Biochemist: The target is a DUF2283 domain-containing protein from Bacillus: MKNRITFDKTANFGYIYVFNKKYKYQIKETEELEANELIALDIDRENKIVGLEVFGEEAIYIKNNEISQMYKQIDGSYYFLLVDKPVKSSSIFLGIEFLFENEDYTNFIGYKILDNEKYKKEHLN

The starting binder is a nanobody, numbered sequentially along its chain: QLQLVESGGGLVQAGGSMRLSCAASRNLDDYKVGWHRQAPGKQRELVAKIANKKTFYADSVKGRFTISRDNTKNTVYLQMNSLKVEDTAVYYCAAWDYGGRLAYWGQGTQVTVSS

What does the site look like?

Structural biologist: It is mostly strands and loops, with the target's aromatic F13, Y17 and F55 among many acidic residues. Binder K32 forms salt bridges with target D42 and E53, and binder K49 with E32 and E53. The binder's CDR3 meets F13 and Y17, while its framework covers F55. All structures and binding outcomes here are computed, not measured.

Biochemist: Evaluate the binder swaps K54→R and F56→Y.

Structural biologist: Predicted affinity decreases. In CDR2, K54 grazes target T30 and E31, while F56 rests on E32 and E37. This design has no reliable pose, so its new contacts are unknown.

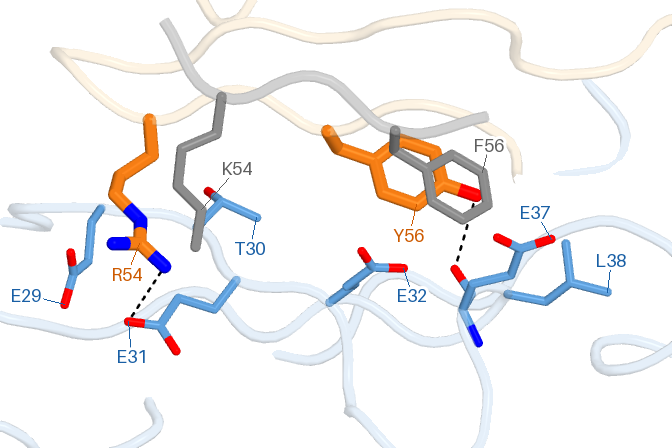
K54→R and F56→Y near target T30, E31 and E37, with old side chains gray, new ones orange and target residues blue. The close-ups each come from a single predicted structure, whose polar contacts are dashed; the text counts only contacts that most of the models share.

Biochemist: Tell me whether K54→S with W96→M improves affinity.

Structural biologist: No, modelled affinity drops. W96 in CDR3 lies against target F13 and hydrogen-bonds to E53. Methionine lacks both ring and donor, but with no settled pose and K54 also changed, the cause is unclear.

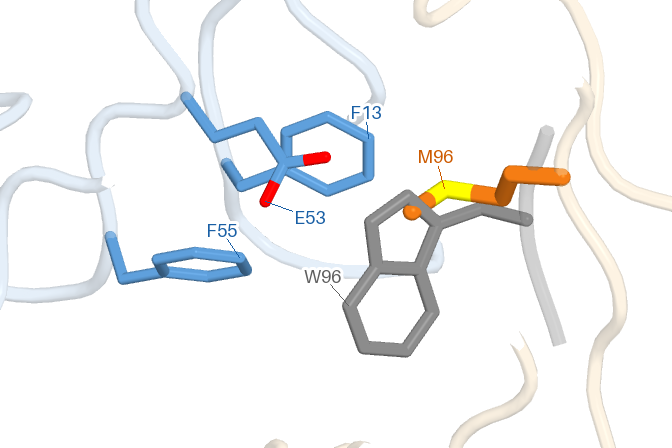
W96→M near target F13, E53 and F55.

Biochemist: Is W96→F alone a poorer binder than the parent sequence?

Structural biologist: Yes, it is predicted to be poorer, and its placement is uncertain. Phenylalanine stays aromatic but cannot hydrogen-bond to target E53, which may matter in this parent sequence.

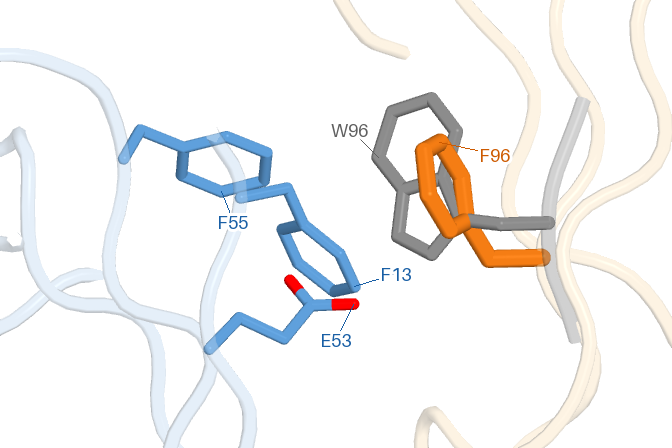
W96→F beside target F13, E53 and F55.

Biochemist: What is the effect of N52→G with F56→Y?

Structural biologist: Computed affinity decreases, and no clear pose emerges. N52 in CDR2 hydrogen-bonds to the target's K28 backbone and touches E29. Glycine removes that side chain, though either swap could be responsible.

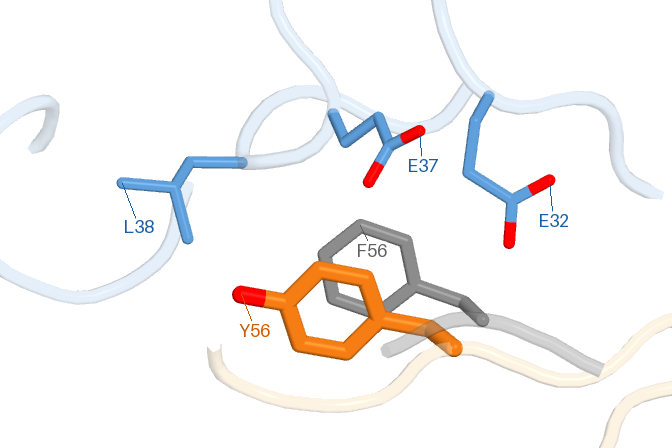
F56→Y near target E32, E37 and L38.

Biochemist: Does A51→Y with F56→L improve affinity?

Structural biologist: No, predicted affinity drops. A51 in CDR2 only brushes target T30. Tyrosine adds bulk there, while leucine removes the ring lying on target E32 and E37. Without a dependable pose, neither explanation is confirmed.

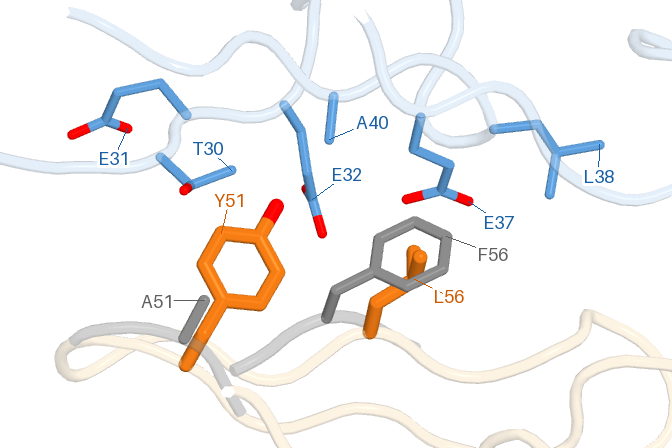
A51→Y and F56→L near target T30, E32 and E37.

Biochemist: Is A51→N with F56→Y a poorer binder?

Structural biologist: Yes, it is expected to be. Both swaps add polar groups to CDR2, near target T30 and E37 respectively, but no trustworthy pose shows whether they find partners.

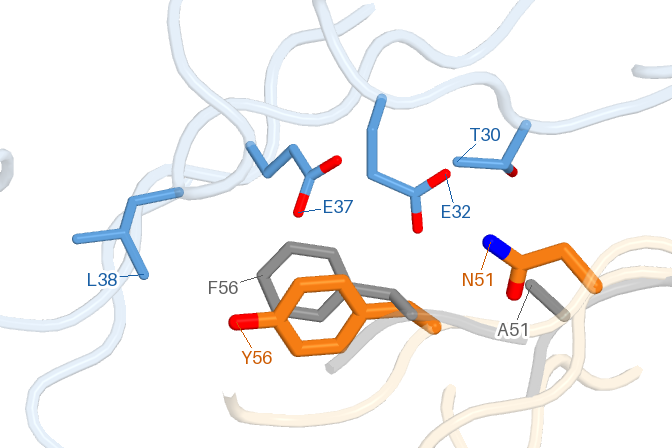
A51→N and F56→Y beside target T30, E32 and E37.

Biochemist: Evaluate W96→Y, Y98→H and G100→T together.

Structural biologist: Modelled affinity decreases. In the parent's CDR3, W96 meets target F13 and E53, Y98 leans on I27, and G100 skims F13 and Y15. The design's pose is unresolved, and the effects cannot be separated.

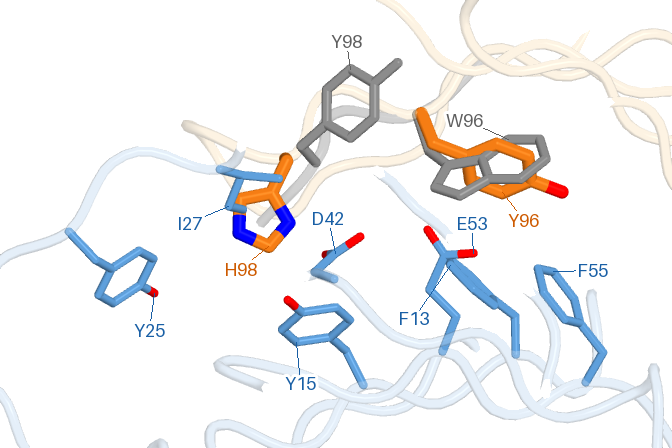
W96→Y and Y98→H laid onto the parent's pose, near target F13, I27 and E53.

Biochemist: Tell me whether F56→Y helps by itself.

Structural biologist: No, predicted affinity drops. The ring against target E32 and E37 gains only a hydroxyl, yet the pose becomes uncertain. The contacts don't explain why.

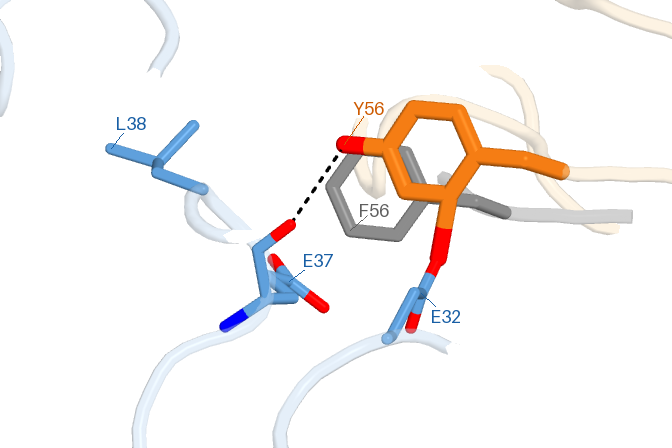
F56→Y beside target E32, E37 and L38.

Biochemist: Is the design with K32→I, Y98→P and L102→G a poorer binder?

Structural biologist: No, it is predicted to bind better, and it becomes the parent sequence. In CDR1, K32 loses its salt bridges to target D42 and E53, and isoleucine settles on F55. In CDR3, proline keeps the contact with target I27, while position 102 has no steady partner before or after.

The pose shifts. Binder K49 gains target L38 and a hydrogen bond to the E37 backbone, and binder A51 meets E32. Framework H36 and L46 leave target F55, and Q43 releases N12. Hydrophobic cover of F55 from CDR1 may help, but no swap is isolated.

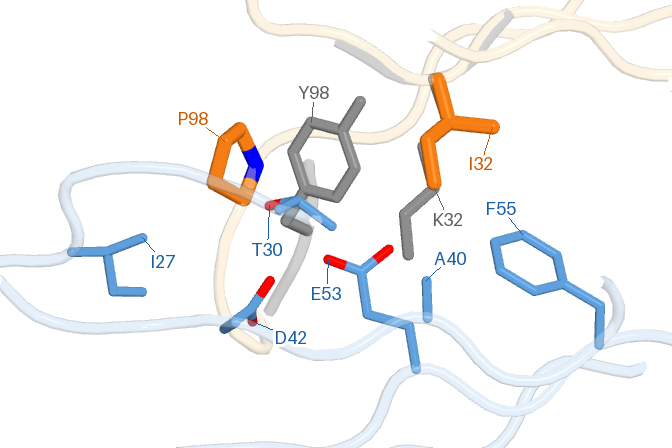
K32→I and Y98→P near target I27, D42 and F55, with the old binder laid onto the new pose.

Biochemist: Evaluate W96→F on this parent sequence.

Structural biologist: Computed affinity decreases sharply. W96 now lies against target F13 and F55. A smaller ring might cover them less well, but there is no reliable pose to show it.

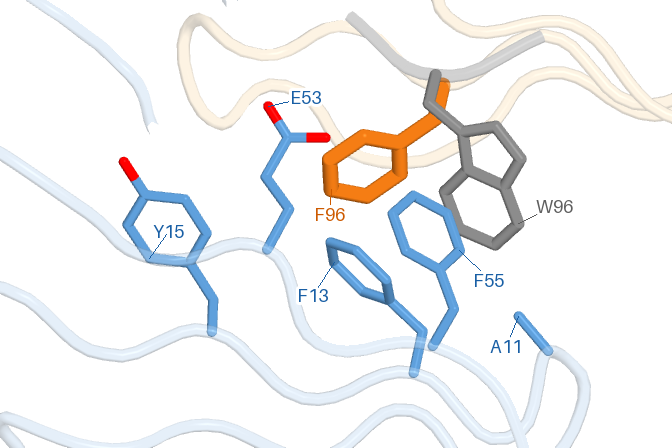
W96→F laid onto the parent's pose, near target F13 and F55.

Biochemist: Does F56→Y together with W96→F improve affinity?

Structural biologist: Yes, predicted affinity improves greatly, and both swaps are kept. Y56 touches target E37 and L38 as phenylalanine does, while F96 retains F13 and F55 and adds A11. The binder's G100 backbone gains a hydrogen bond to target Y17, although binder K49 loses L38.

Since W96→F alone fares far worse on the same parent sequence, F96 appears to depend on Y56. The contacts leave that dependence unexplained.

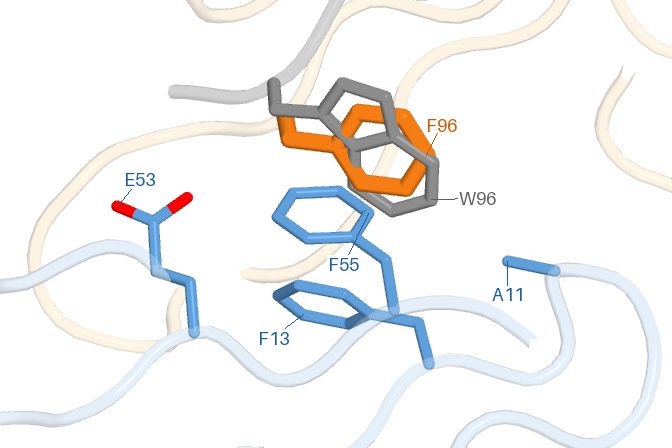
W96→F beside target A11, F13 and F55.

Biochemist: Is A103→I a poorer binder than that parent sequence?

Structural biologist: No, it is modelled as a far better one, and the swap carries forward. Alanine at this CDR3 position scarcely reaches target D8, whereas isoleucine presses against D8 and F13. The larger, branched side chain probably fills space beside the aromatic patch.

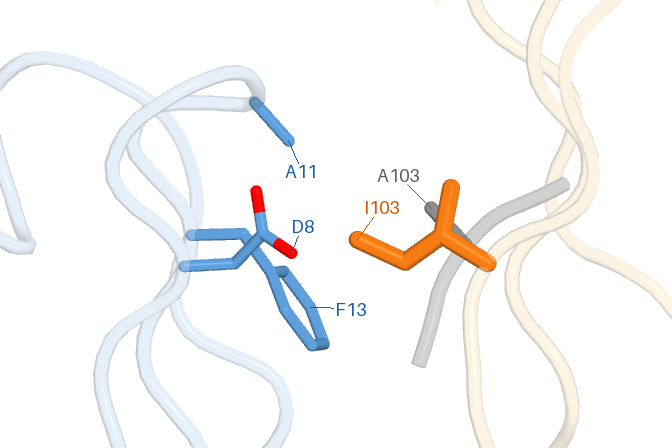
A103→I near target D8, A11 and F13.

Biochemist: Evaluate A51→R with F96→Y.

Structural biologist: There is no discernible effect on predicted affinity, so the parent sequence stays. Position 51 trades target E32 for T30, hydrogen-bonding to its backbone, and Y96 keeps A11, F13 and F55. Framework H36 and L46 gain contacts, but binder K53 loses its salt bridge to E31, and K54 its bond to the E34 backbone. Gains and losses may cancel.

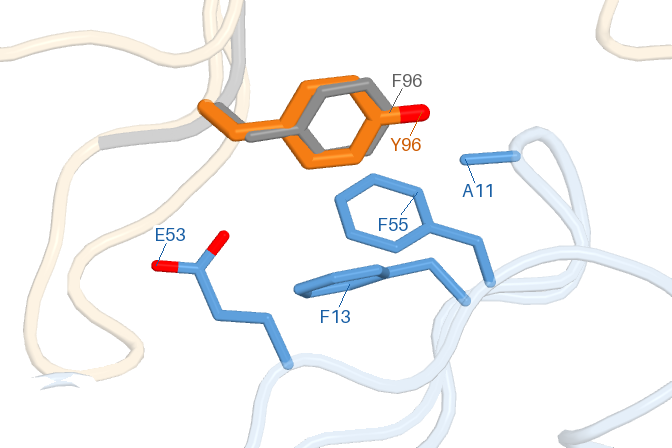
F96→Y beside target A11, F13 and F55.

Biochemist: Tell me whether I32→Y improves affinity.

Structural biologist: No, computed affinity drops steeply. Tyrosine keeps target T30 and F55, adds E32 and A40, and hydrogen-bonds to the E32 backbone. However, binder P98 loses I27 and G100 loses Y17. The bigger ring seems to gain local contacts at CDR3's expense.

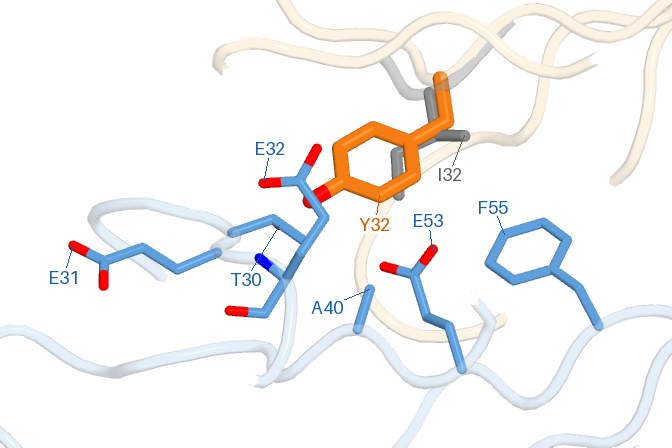
I32→Y among target T30, E32, A40 and F55.

Biochemist: Is I103→M a poorer binder?

Structural biologist: Yes, far poorer in the prediction, with no settled pose. Methionine is also hydrophobic, so the fit against target D8 and F13 may require isoleucine's compact, branched shape.

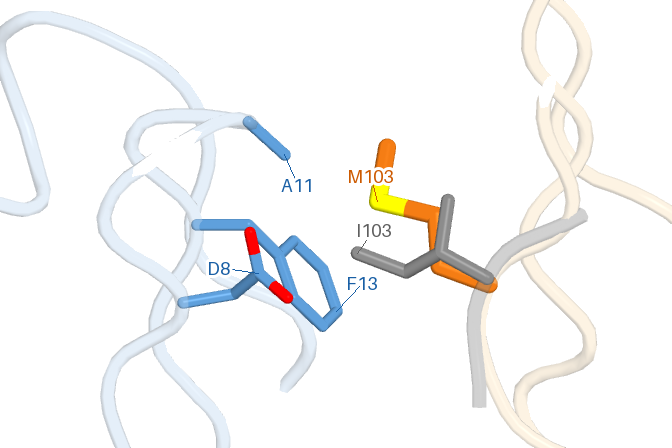
I103→M laid onto the parent's pose, near target D8 and F13.

Biochemist: What is the effect of K54→H, F96→W and P98→H?

Structural biologist: Expected affinity decreases. Position 54 exchanges its salt bridge and hydrogen bond with target E34 for packing and a backbone hydrogen bond with E32. W96 misses target A11, while H98 keeps I27. Binder I32 also loses T30, and G100 loses Y17. Any of these losses could contribute.

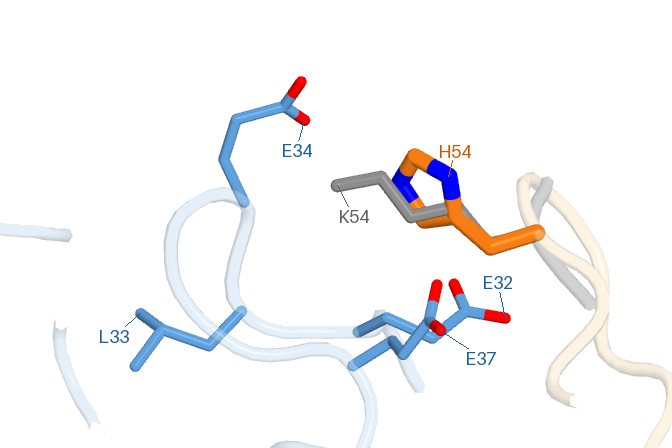
K54→H near target E32 and E34.

Biochemist: Does K53→D improve affinity?

Structural biologist: No, predicted affinity drops sharply. K53 in CDR2 forms a salt bridge with target E31. Aspartate reverses the charge and is probably repelled by this acidic stretch, though the design cannot be placed reliably.

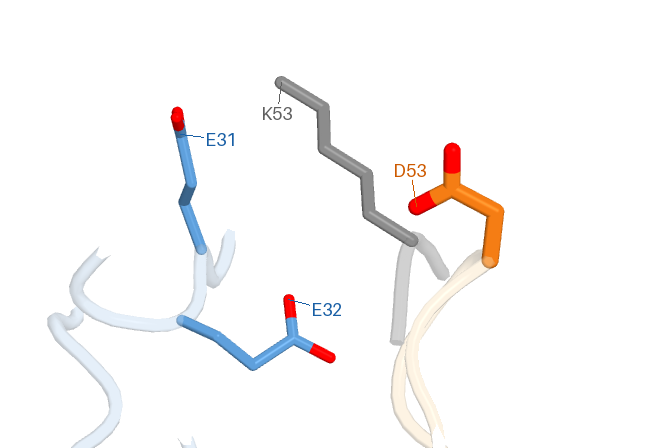
K53→D laid onto the parent's pose, near target E31 and E32.

Biochemist: Is T55→K with G100→Y a poorer binder?

Structural biologist: Yes, it is modelled as far poorer, without a clear pose. T55 in CDR2 only grazes target E37, while G100 bonds through its backbone to Y17. A bulky ring might disturb that arrangement, but the lysine could also matter.

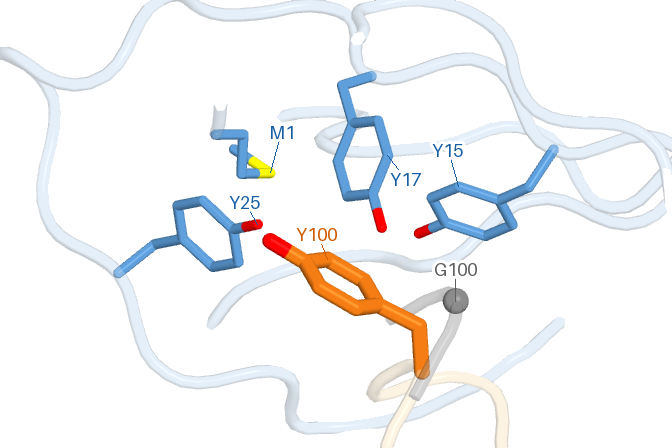
G100→Y laid onto the parent's pose, near target Y15 and Y17.

Biochemist: Evaluate A51→N, N52→Y and G100→V.

Structural biologist: Predicted affinity decreases greatly. N51 stays on target E32 and adds hydrogen bonds to it and the T30 backbone. Position 52 loses its light touch on those residues, and V100 loses the bond to target Y17. Binder R101 picks up T6 and Y17, but K53 and K54 release E31 and E34. The new contacts apparently cannot repay the losses.

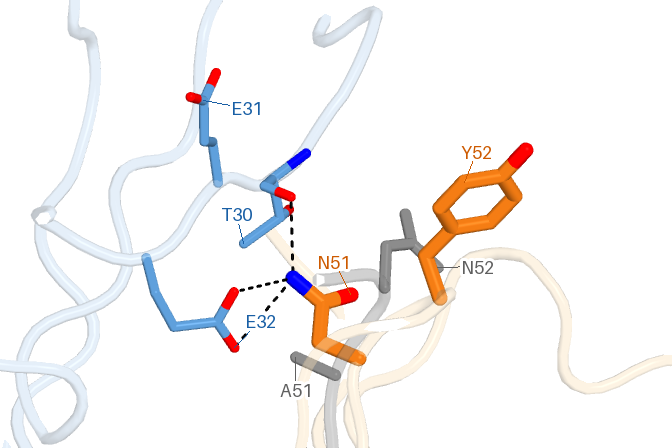
A51→N and N52→Y near target T30, E31 and E32.

Biochemist: Which design is best overall?

Structural biologist: The one carrying K32→I, F56→Y, W96→F, Y98→P, L102→G and A103→I. It is predicted to bind far better than the start, with a confidently modelled interface: QLQLVESGGGLVQAGGSMRLSCAASRNLDDYIVGWHRQAPGKQRELVAKIANKKTYYADSVKGRFTISRDNTKNTVYLQMNSLKVEDTAVYYCAAFDPGGRGIYWGQGTQVTVSS

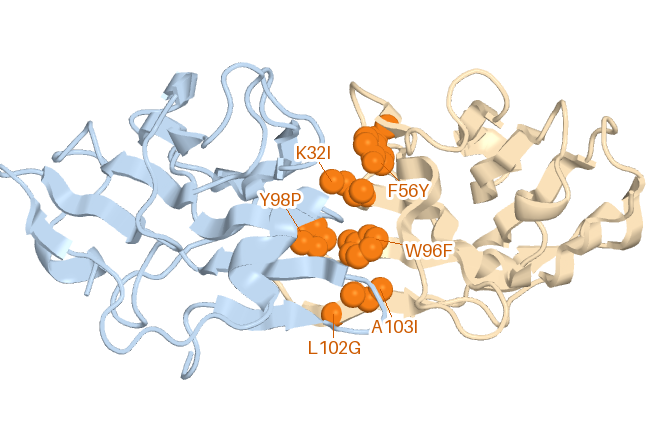
The whole final complex, with the target pale blue, the binder pale orange and side chains that differ from the start as orange spheres.

Biochemist: What does this target want from a binder?

Structural biologist: The predictions favor closely fitting hydrophobic side chains over target F13 and F55: isoleucine at binder positions 32 and 103, and phenylalanine at 96, provided Y56 accompanies it over at target E37 and L38. Along the acidic edge, they favor binder lysines at 53 and 54 facing E31 and E34, with K49 bonding to the E37 backbone. In CDR3, P98 rests on target I27, and glycines 99 and 100 offer their backbones to D42 and Y17.

They argue against a negative charge at binder position 53, tyrosine at 32 and methionine at 103. Bulk at 100 also looks unfavorable, though it only appears alongside other swaps. Extra local contacts are not expected to help when they cost the lysine salt bridges or the hydrogen bond to target Y17.